Researcher: The target is an EfeO-type cupredoxin-like domain-containing protein from Chromobacteriaceae, possibly a single domain of it. The site is mostly strands, with a few loop residues.

Target: MRTLLASALMVFAVSSYAADADSFTLNLTDKGFEPASLEVPAGKPFKVMVNNQTKKTAEFESKQLHKEKVVAAGKSVSVSFAALKAGTYNFVDEYNEDKAKGTIVAK

Starting nanobody, numbered sequentially: EVQLVESGGGLVQPGRSLTLSCAASGFTIIDYIMGWYRQAPGKQRELVAAIRGGKTNYADSVKGRFTISRDNAKNSIYLQMNSLRPEDTALYYCAAQQPKTGRLYWGQGTQVTVSS

Predicted structure:
Amino acid sequence: MRTLLASALMVFAVSSYAADADSFTLNLTDKGFEPASLEVPAGKPFKVMVNNQTKKTAEFESKQLHKEKVVAAGKSVSVSFAALKAGTYNFVDEYNEDKAKGTIVAK
Amino acid sequence: EVQLVESGGGLVQPGRSLTLSCAASGFTIIDYIMGWYRQAPGKQRELVAAIRGGKTNYADSVKGRFTISRDNAKNSIYLQMNSLRPEDTALYYCAAQQPKTGRLYWGQGTQVTVSS
């Protein structure tokens, strides 16, 4: 009489840790953006960390993609992008109009 | 598969030190730009330190206090954090950037809390 309470060990749904959205980095240096050509997958949203490694305020800007973000000296910002069609999209540092430019290449 | 596993976070008092470690697998760190990022509550994730080919770069807010280093034999990077301040409180991420493509891989993060 009485009573084995079987402890059901809960088998847990192991949540797969979902991968973060695709991330990329642009390092702004005194010599310009590194890399100067950023390769992203076409058809997927993505994020770009823009790291200003200079002593000057910069503005990451792509007129084609309607993106602009001011990045203070020594600071970082994250810029979010919708999925792009395959193609090449220009960007610049608006505050260094001659020297800091590059491309996002969606493939 | 690229994996990055951080360790060494914790609760410390202001002025004290911590060392963070990041063990990498699935790639050789010598071929990547390795770095530490941090994200405080309600703020954007920001670069703290990066290392490539023996050259280092630091956020202005940590220069002179933090040191990134690399051990190629252990496929690991470290962040020595000295003179910690409450504003250094954040989740710290190890990151690996492919130089050619700019692709960025993240670890899961280790919490550093600096409080009295």

Modeller: All structures and binding effects here are computed, not measured. Each step mutates the template, meaning the best nanobody so far.

Researcher: What does p.Ile33Leu + p.Asn57His + p.Gln97Asp do? Ile33 in CDR1 grazes target Asn27, and Asn57 in CDR2 rests on target Gln53. Gln97 in CDR3 lies against target Thr25 and hydrogen-bonds to target Asn27.

Modeller: It scores below the template. No reliable pose emerges, so contacts cannot explain why.

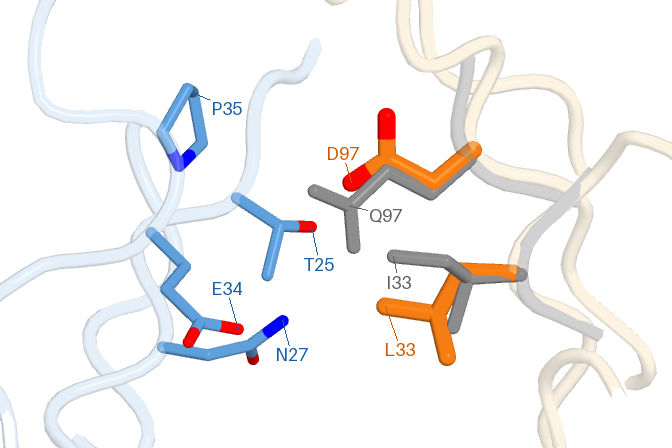
Mutations p.Gln97Asp + p.Ile33Leu overlaid on the template's pose, with old side chains gray, new ones orange, and target Thr25 and Asn27 blue. Only one of the repeated predictions is pictured each time, with dashes for its possible hydrogen bonds; the text goes by what most predictions agree on, which may be fewer bonds.

Researcher: And p.Gln97Ser, replacing that same glutamine?

Modeller: Predicted affinity is much higher, and this becomes the template. Ser97 only brushes target Thr25, without the hydrogen bond to target Asn27. Perhaps glutamine's bulk costs more than its bond repays.

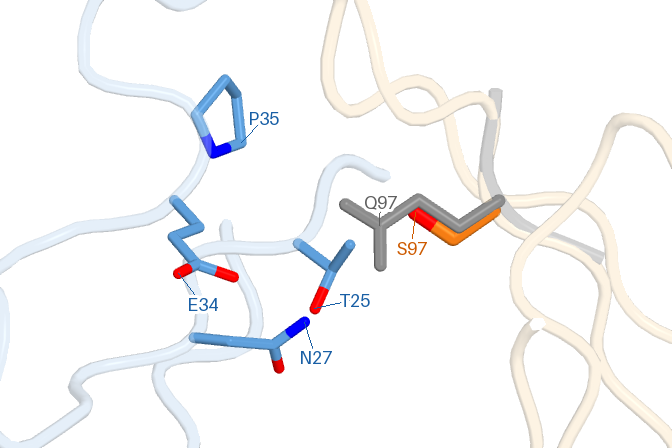
Mutation p.Gln97Ser beside target Thr25 and Asn27.

Researcher: What about p.Ser97Thr + p.Pro99Tyr + p.Lys100Val? These CDR3 residues lightly touch the target at Thr25, Pro35, and Pro35 with Ser37, respectively.

Modeller: That comes out behind in the prediction. Thr97 packs against target Thr25 and hydrogen-bonds to it, Tyr99 finds no lasting partner, and Val100 skims target Ser37. No single mutation can be blamed.

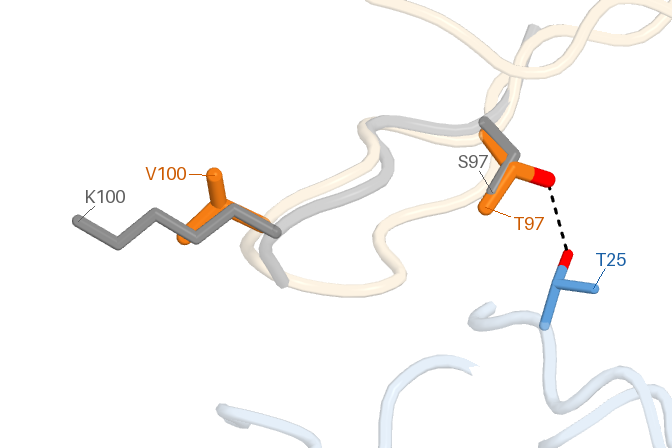
Mutations p.Ser97Thr + p.Lys100Val with target Thr25.

Researcher: And p.Gly54Thr, at a CDR2 position without stable target contact?

Modeller: Predicted affinity is essentially unchanged, so the template stays. Threonine does not engage the target either.

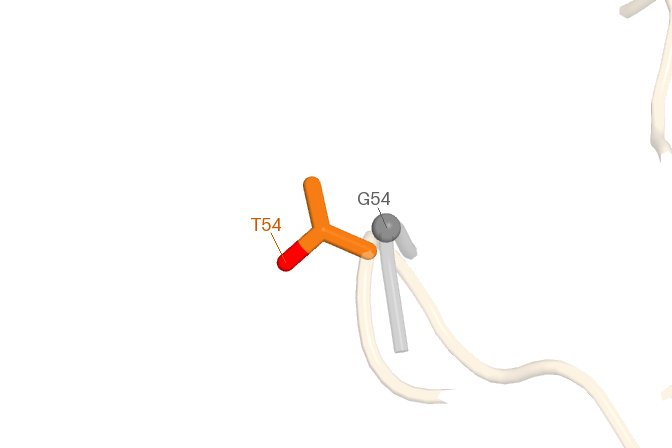
Mutation p.Gly54Thr, with no target residue nearby.

Researcher: How does p.Ser97Val fare, where serine brushes target Thr25?

Modeller: Predicted affinity decreases sharply. Valine presses against that threonine; its branched, nonpolar side chain may crowd a spot better suited to something small and polar.

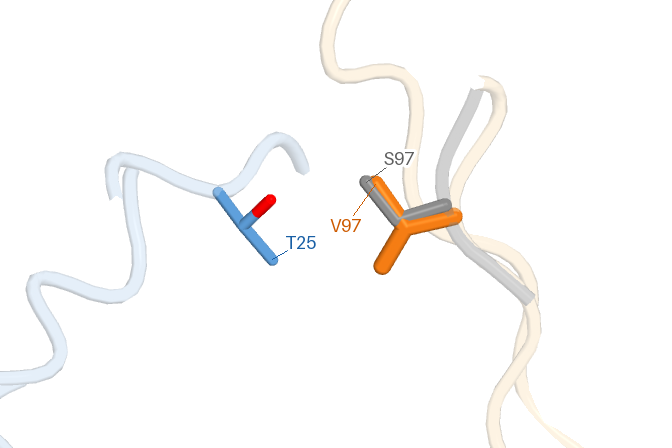
Mutation p.Ser97Val beside target Thr25.

Researcher: Neighbouring Gln98 has no persistent target contact. What of p.Gln98Val?

Modeller: It is predicted to strengthen binding and joins the template. Valine makes no lasting contact either, so the interface offers no explanation. Its preference for extended backbones might help shape CDR3.

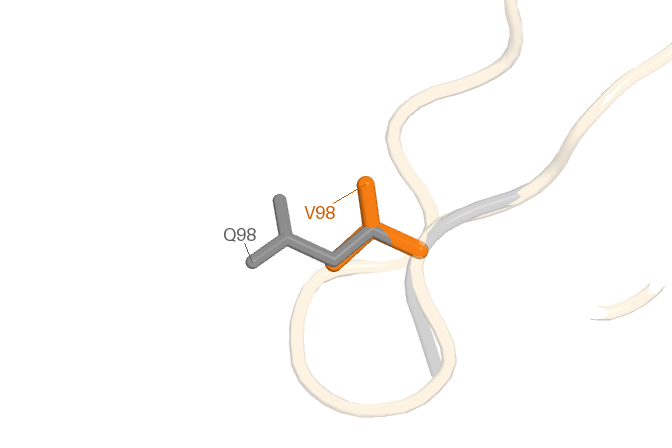
Mutation p.Gln98Val, with no target residue nearby.

Researcher: In CDR3, Leu104 pairs backbones with target Ser23 and nestles against target Ser23, Phe24 and Met49. What does p.Leu104Asn do?

Modeller: It scores far below the template. Asparagine keeps the pairing and adds hydrogen bonds to target Ser23 and Thr25, but both it and binder Trp106 lose target Met49. The polar bonds probably cannot repay the lost hydrophobic packing.

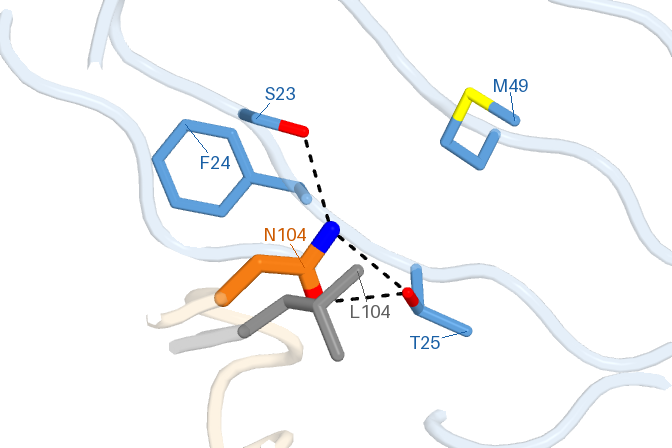
Mutation p.Leu104Asn among target Ser23, Phe24, Thr25 and Met49.

Researcher: And p.Ile29Val + p.Lys55Gly + p.Asn57Tyr? Ile29 in CDR1 and Lys55 in CDR2 lack stable target contacts, while Asn57 rests on target Gln53.

Modeller: Predicted affinity increases, and all three enter the template. Tyr57 also lies against target Gln53. Elsewhere, binder Tyr37 gains packing with target Asn51, and binder Glu46 and Arg52 form salt bridges to target Lys75 and Glu34, respectively. The ring may offer glutamine a broader surface, though this step does not isolate it.

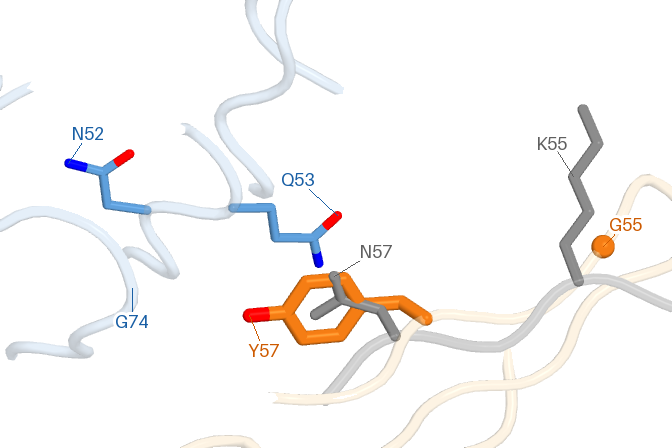
Mutations p.Asn57Tyr + p.Lys55Gly near target Asn52, Gln53 and Gly74.

Researcher: What about p.Tyr57Asn + p.Ser97Gln + p.Arg103Lys? Tyr57 and Ser97 meet target Gln53 and Thr25. Arg103 in CDR3 lies along target Asp22 and Phe24, salt-bridging the aspartate and hydrogen-bonding to target Ser23's backbone.

Modeller: Predicted affinity is much lower. Asn57 and Gln97 resume their starting contacts, while Lys103 keeps only target Phe24. Glutamine's return and the missing salt bridge plausibly both contribute.

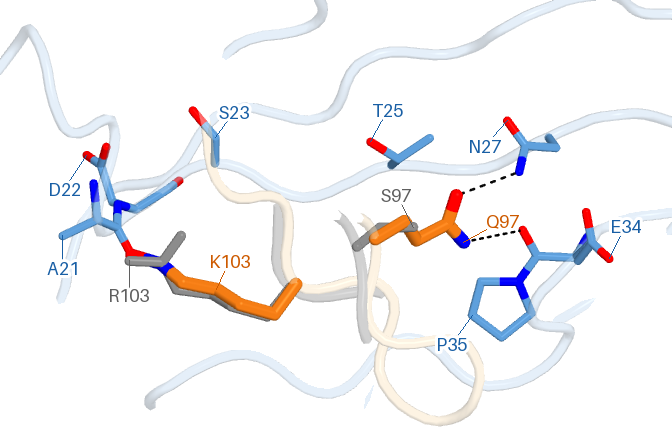
Mutations p.Arg103Lys + p.Ser97Gln with target Asp22, Ser23, Thr25 and Asn27.

Researcher: And p.Gly55Lys + p.Tyr57Lys + p.Ser97Gln? Gly55 has no regular partner, Tyr57 leans on target Gln53, and Ser97 grazes target Thr25.

Modeller: This comes out far behind in the prediction. Gln97 regains its old contacts, Lys57 hardly reaches target Gln53, and binder Lys55 stays unengaged. Binder Arg52 loses its salt bridge, and binder Thr101 its backbone bond to target Glu39. Positions 57 and 97 are both suspects.

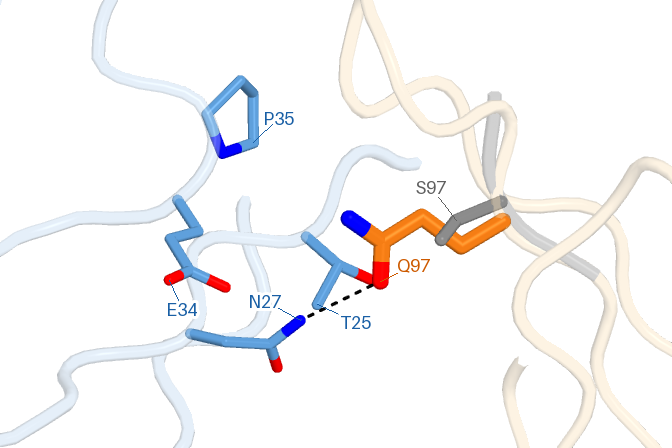
Mutation p.Ser97Gln near target Thr25, Asn27 and Glu34.

Researcher: Arg52 in CDR2 bridges to target Glu34. What happens with p.Arg52His?

Modeller: It scores about level with the template, which stays. Histidine holds no target contact, suggesting that the bridge adds little.

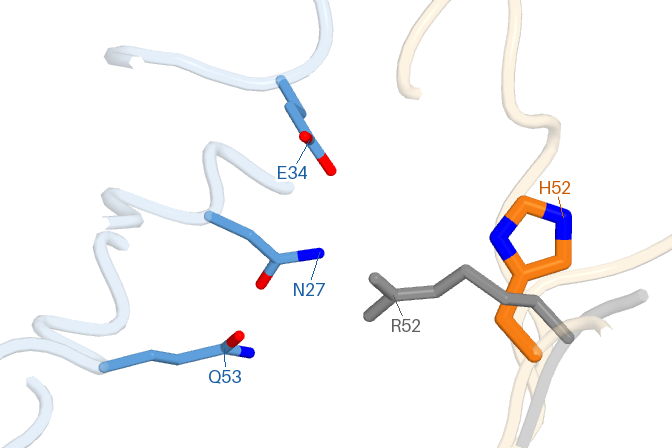
Mutation p.Arg52His with target Asn27, Glu34 and Gln53.

Researcher: And p.Tyr57Leu, replacing the ring against target Gln53?

Modeller: It is predicted to weaken binding greatly. Leucine still packs there, and binder Lys63 is no longer near the like-charged target Lys55, so contacts alone do not explain the drop. A flat ring may suit glutamine's planar amide better than a branched chain does.

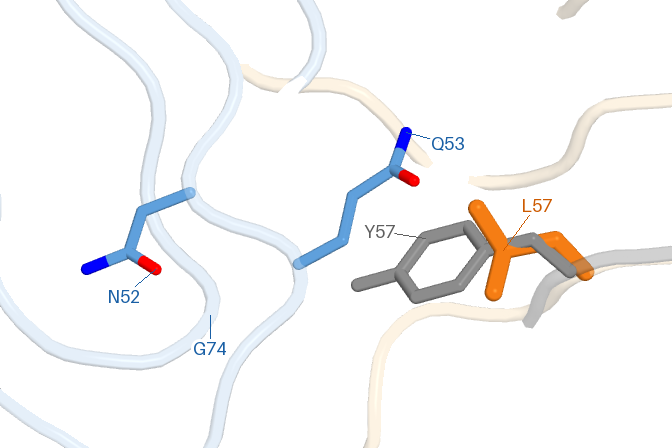
Mutation p.Tyr57Leu near target Asn52, Gln53 and Gly74.

Researcher: What of p.Tyr57Ser + p.Pro99Val + p.Gly102Leu? Tyr57 meets target Gln53, Pro99 skims target Pro35, and Gly102 in CDR3 pairs backbones with target Thr25.

Modeller: The combination scores far below the template and gives no trustworthy pose. Losing the ring or disturbing the backbone pairing could be responsible, but that is conjecture.

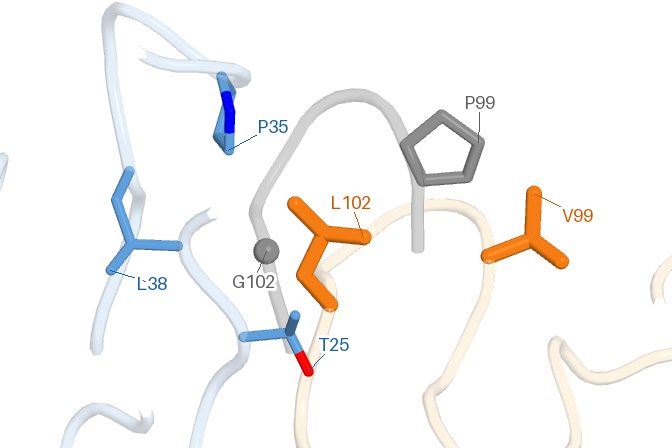
Mutations p.Gly102Leu + p.Pro99Val with target Thr25, Pro35 and Leu38.

Researcher: How about p.Arg103Tyr, where arginine engages target Asp22, Ser23 and Phe24?

Modeller: Predicted affinity decreases. Tyrosine retains the packing and hydrogen-bonds to target Asp22, but loses the salt bridge and the bond to target Ser23. A neutral donor seems only a partial substitute.

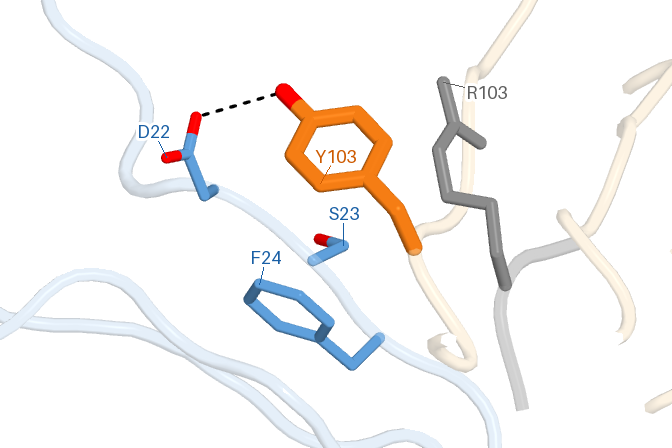
Mutation p.Arg103Tyr beside target Asp22, Ser23 and Phe24.

Researcher: And p.Arg103Val, replacing the same arginine?

Modeller: Predicted affinity is far lower. Valine touches only target Phe24. Binder Gln44 gains a bond to target Ser78's backbone, but binder Thr101 loses target Glu39, and binder Tyr37 its packing on target Asn51. A short, nonpolar side chain probably cannot anchor CDR3 to the aspartate.

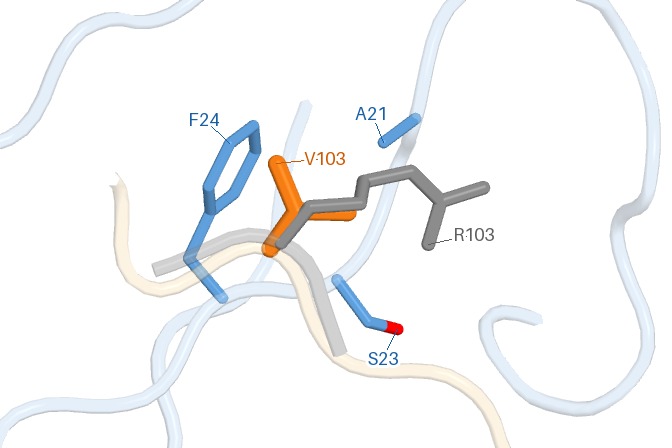
Mutation p.Arg103Val near target Ala21, Ser23 and Phe24, with the template overlaid on the new pose.

Researcher: What does p.Arg52Tyr do, at the bridge to target Glu34?

Modeller: Predicted affinity holds about steady, and the template is kept. Tyrosine, like histidine, has no lasting target contact, again suggesting a dispensable bridge.

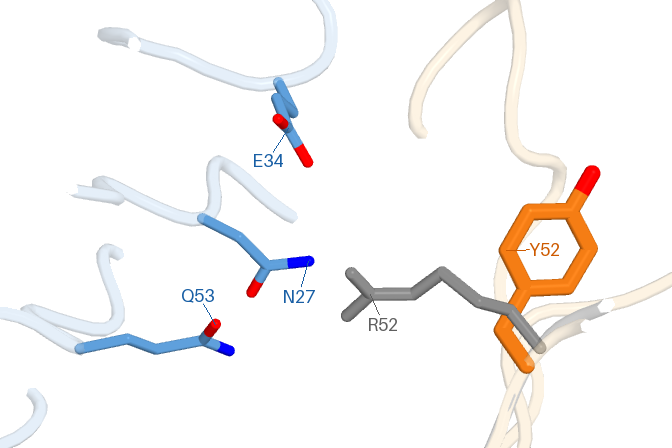
Mutation p.Arg52Tyr with target Asn27, Glu34 and Gln53.

Researcher: Which design is best overall?

Modeller: The one carrying p.Ile29Val + p.Lys55Gly + p.Asn57Tyr + p.Gln97Ser + p.Gln98Val. It scores far above the start, with a confidently predicted interface.

Its sequence: EVQLVESGGGLVQPGRSLTLSCAASGFTVIDYIMGWYRQAPGKQRELVAAIRGGGTYYADSVKGRFTISRDNAKNSIYLQMNSLRPEDTALYYCAASVPKTGRLYWGQGTQVTVSS

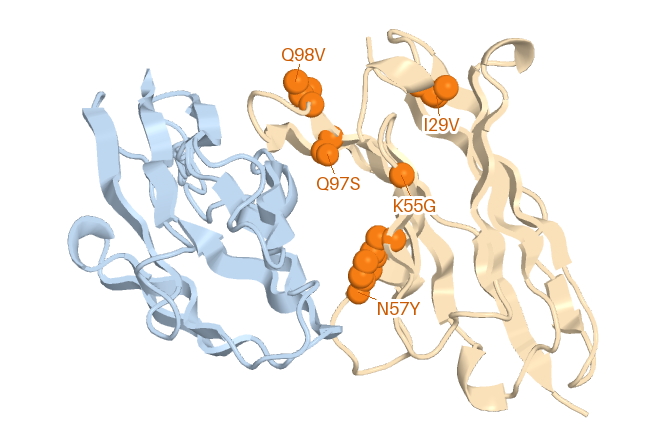
The whole complex, target pale blue and nanobody pale orange, with side chains that differ from the start as orange spheres.

Researcher: So what does this target want from a binder?

Modeller: The predictions favor a CDR3 whose Thr101, Gly102 and Leu104 pair backbones with target Glu39, Thr25 and Ser23, while framework Tyr37, Leu47 and Trp106 cover the surface around target Met49 and Asn51. On the binder, they prefer arginine at 103 for target Asp22, hydrophobic leucine at 104, aromatic tyrosine at 57 against target Gln53, small serine at 97 and valine at 98. Positions 52 and 54 tolerate the replacements tried. They disfavor larger residues at 97, leucine at 57, asparagine at 104 and uncharged replacements at 103, even where these bring extra contacts.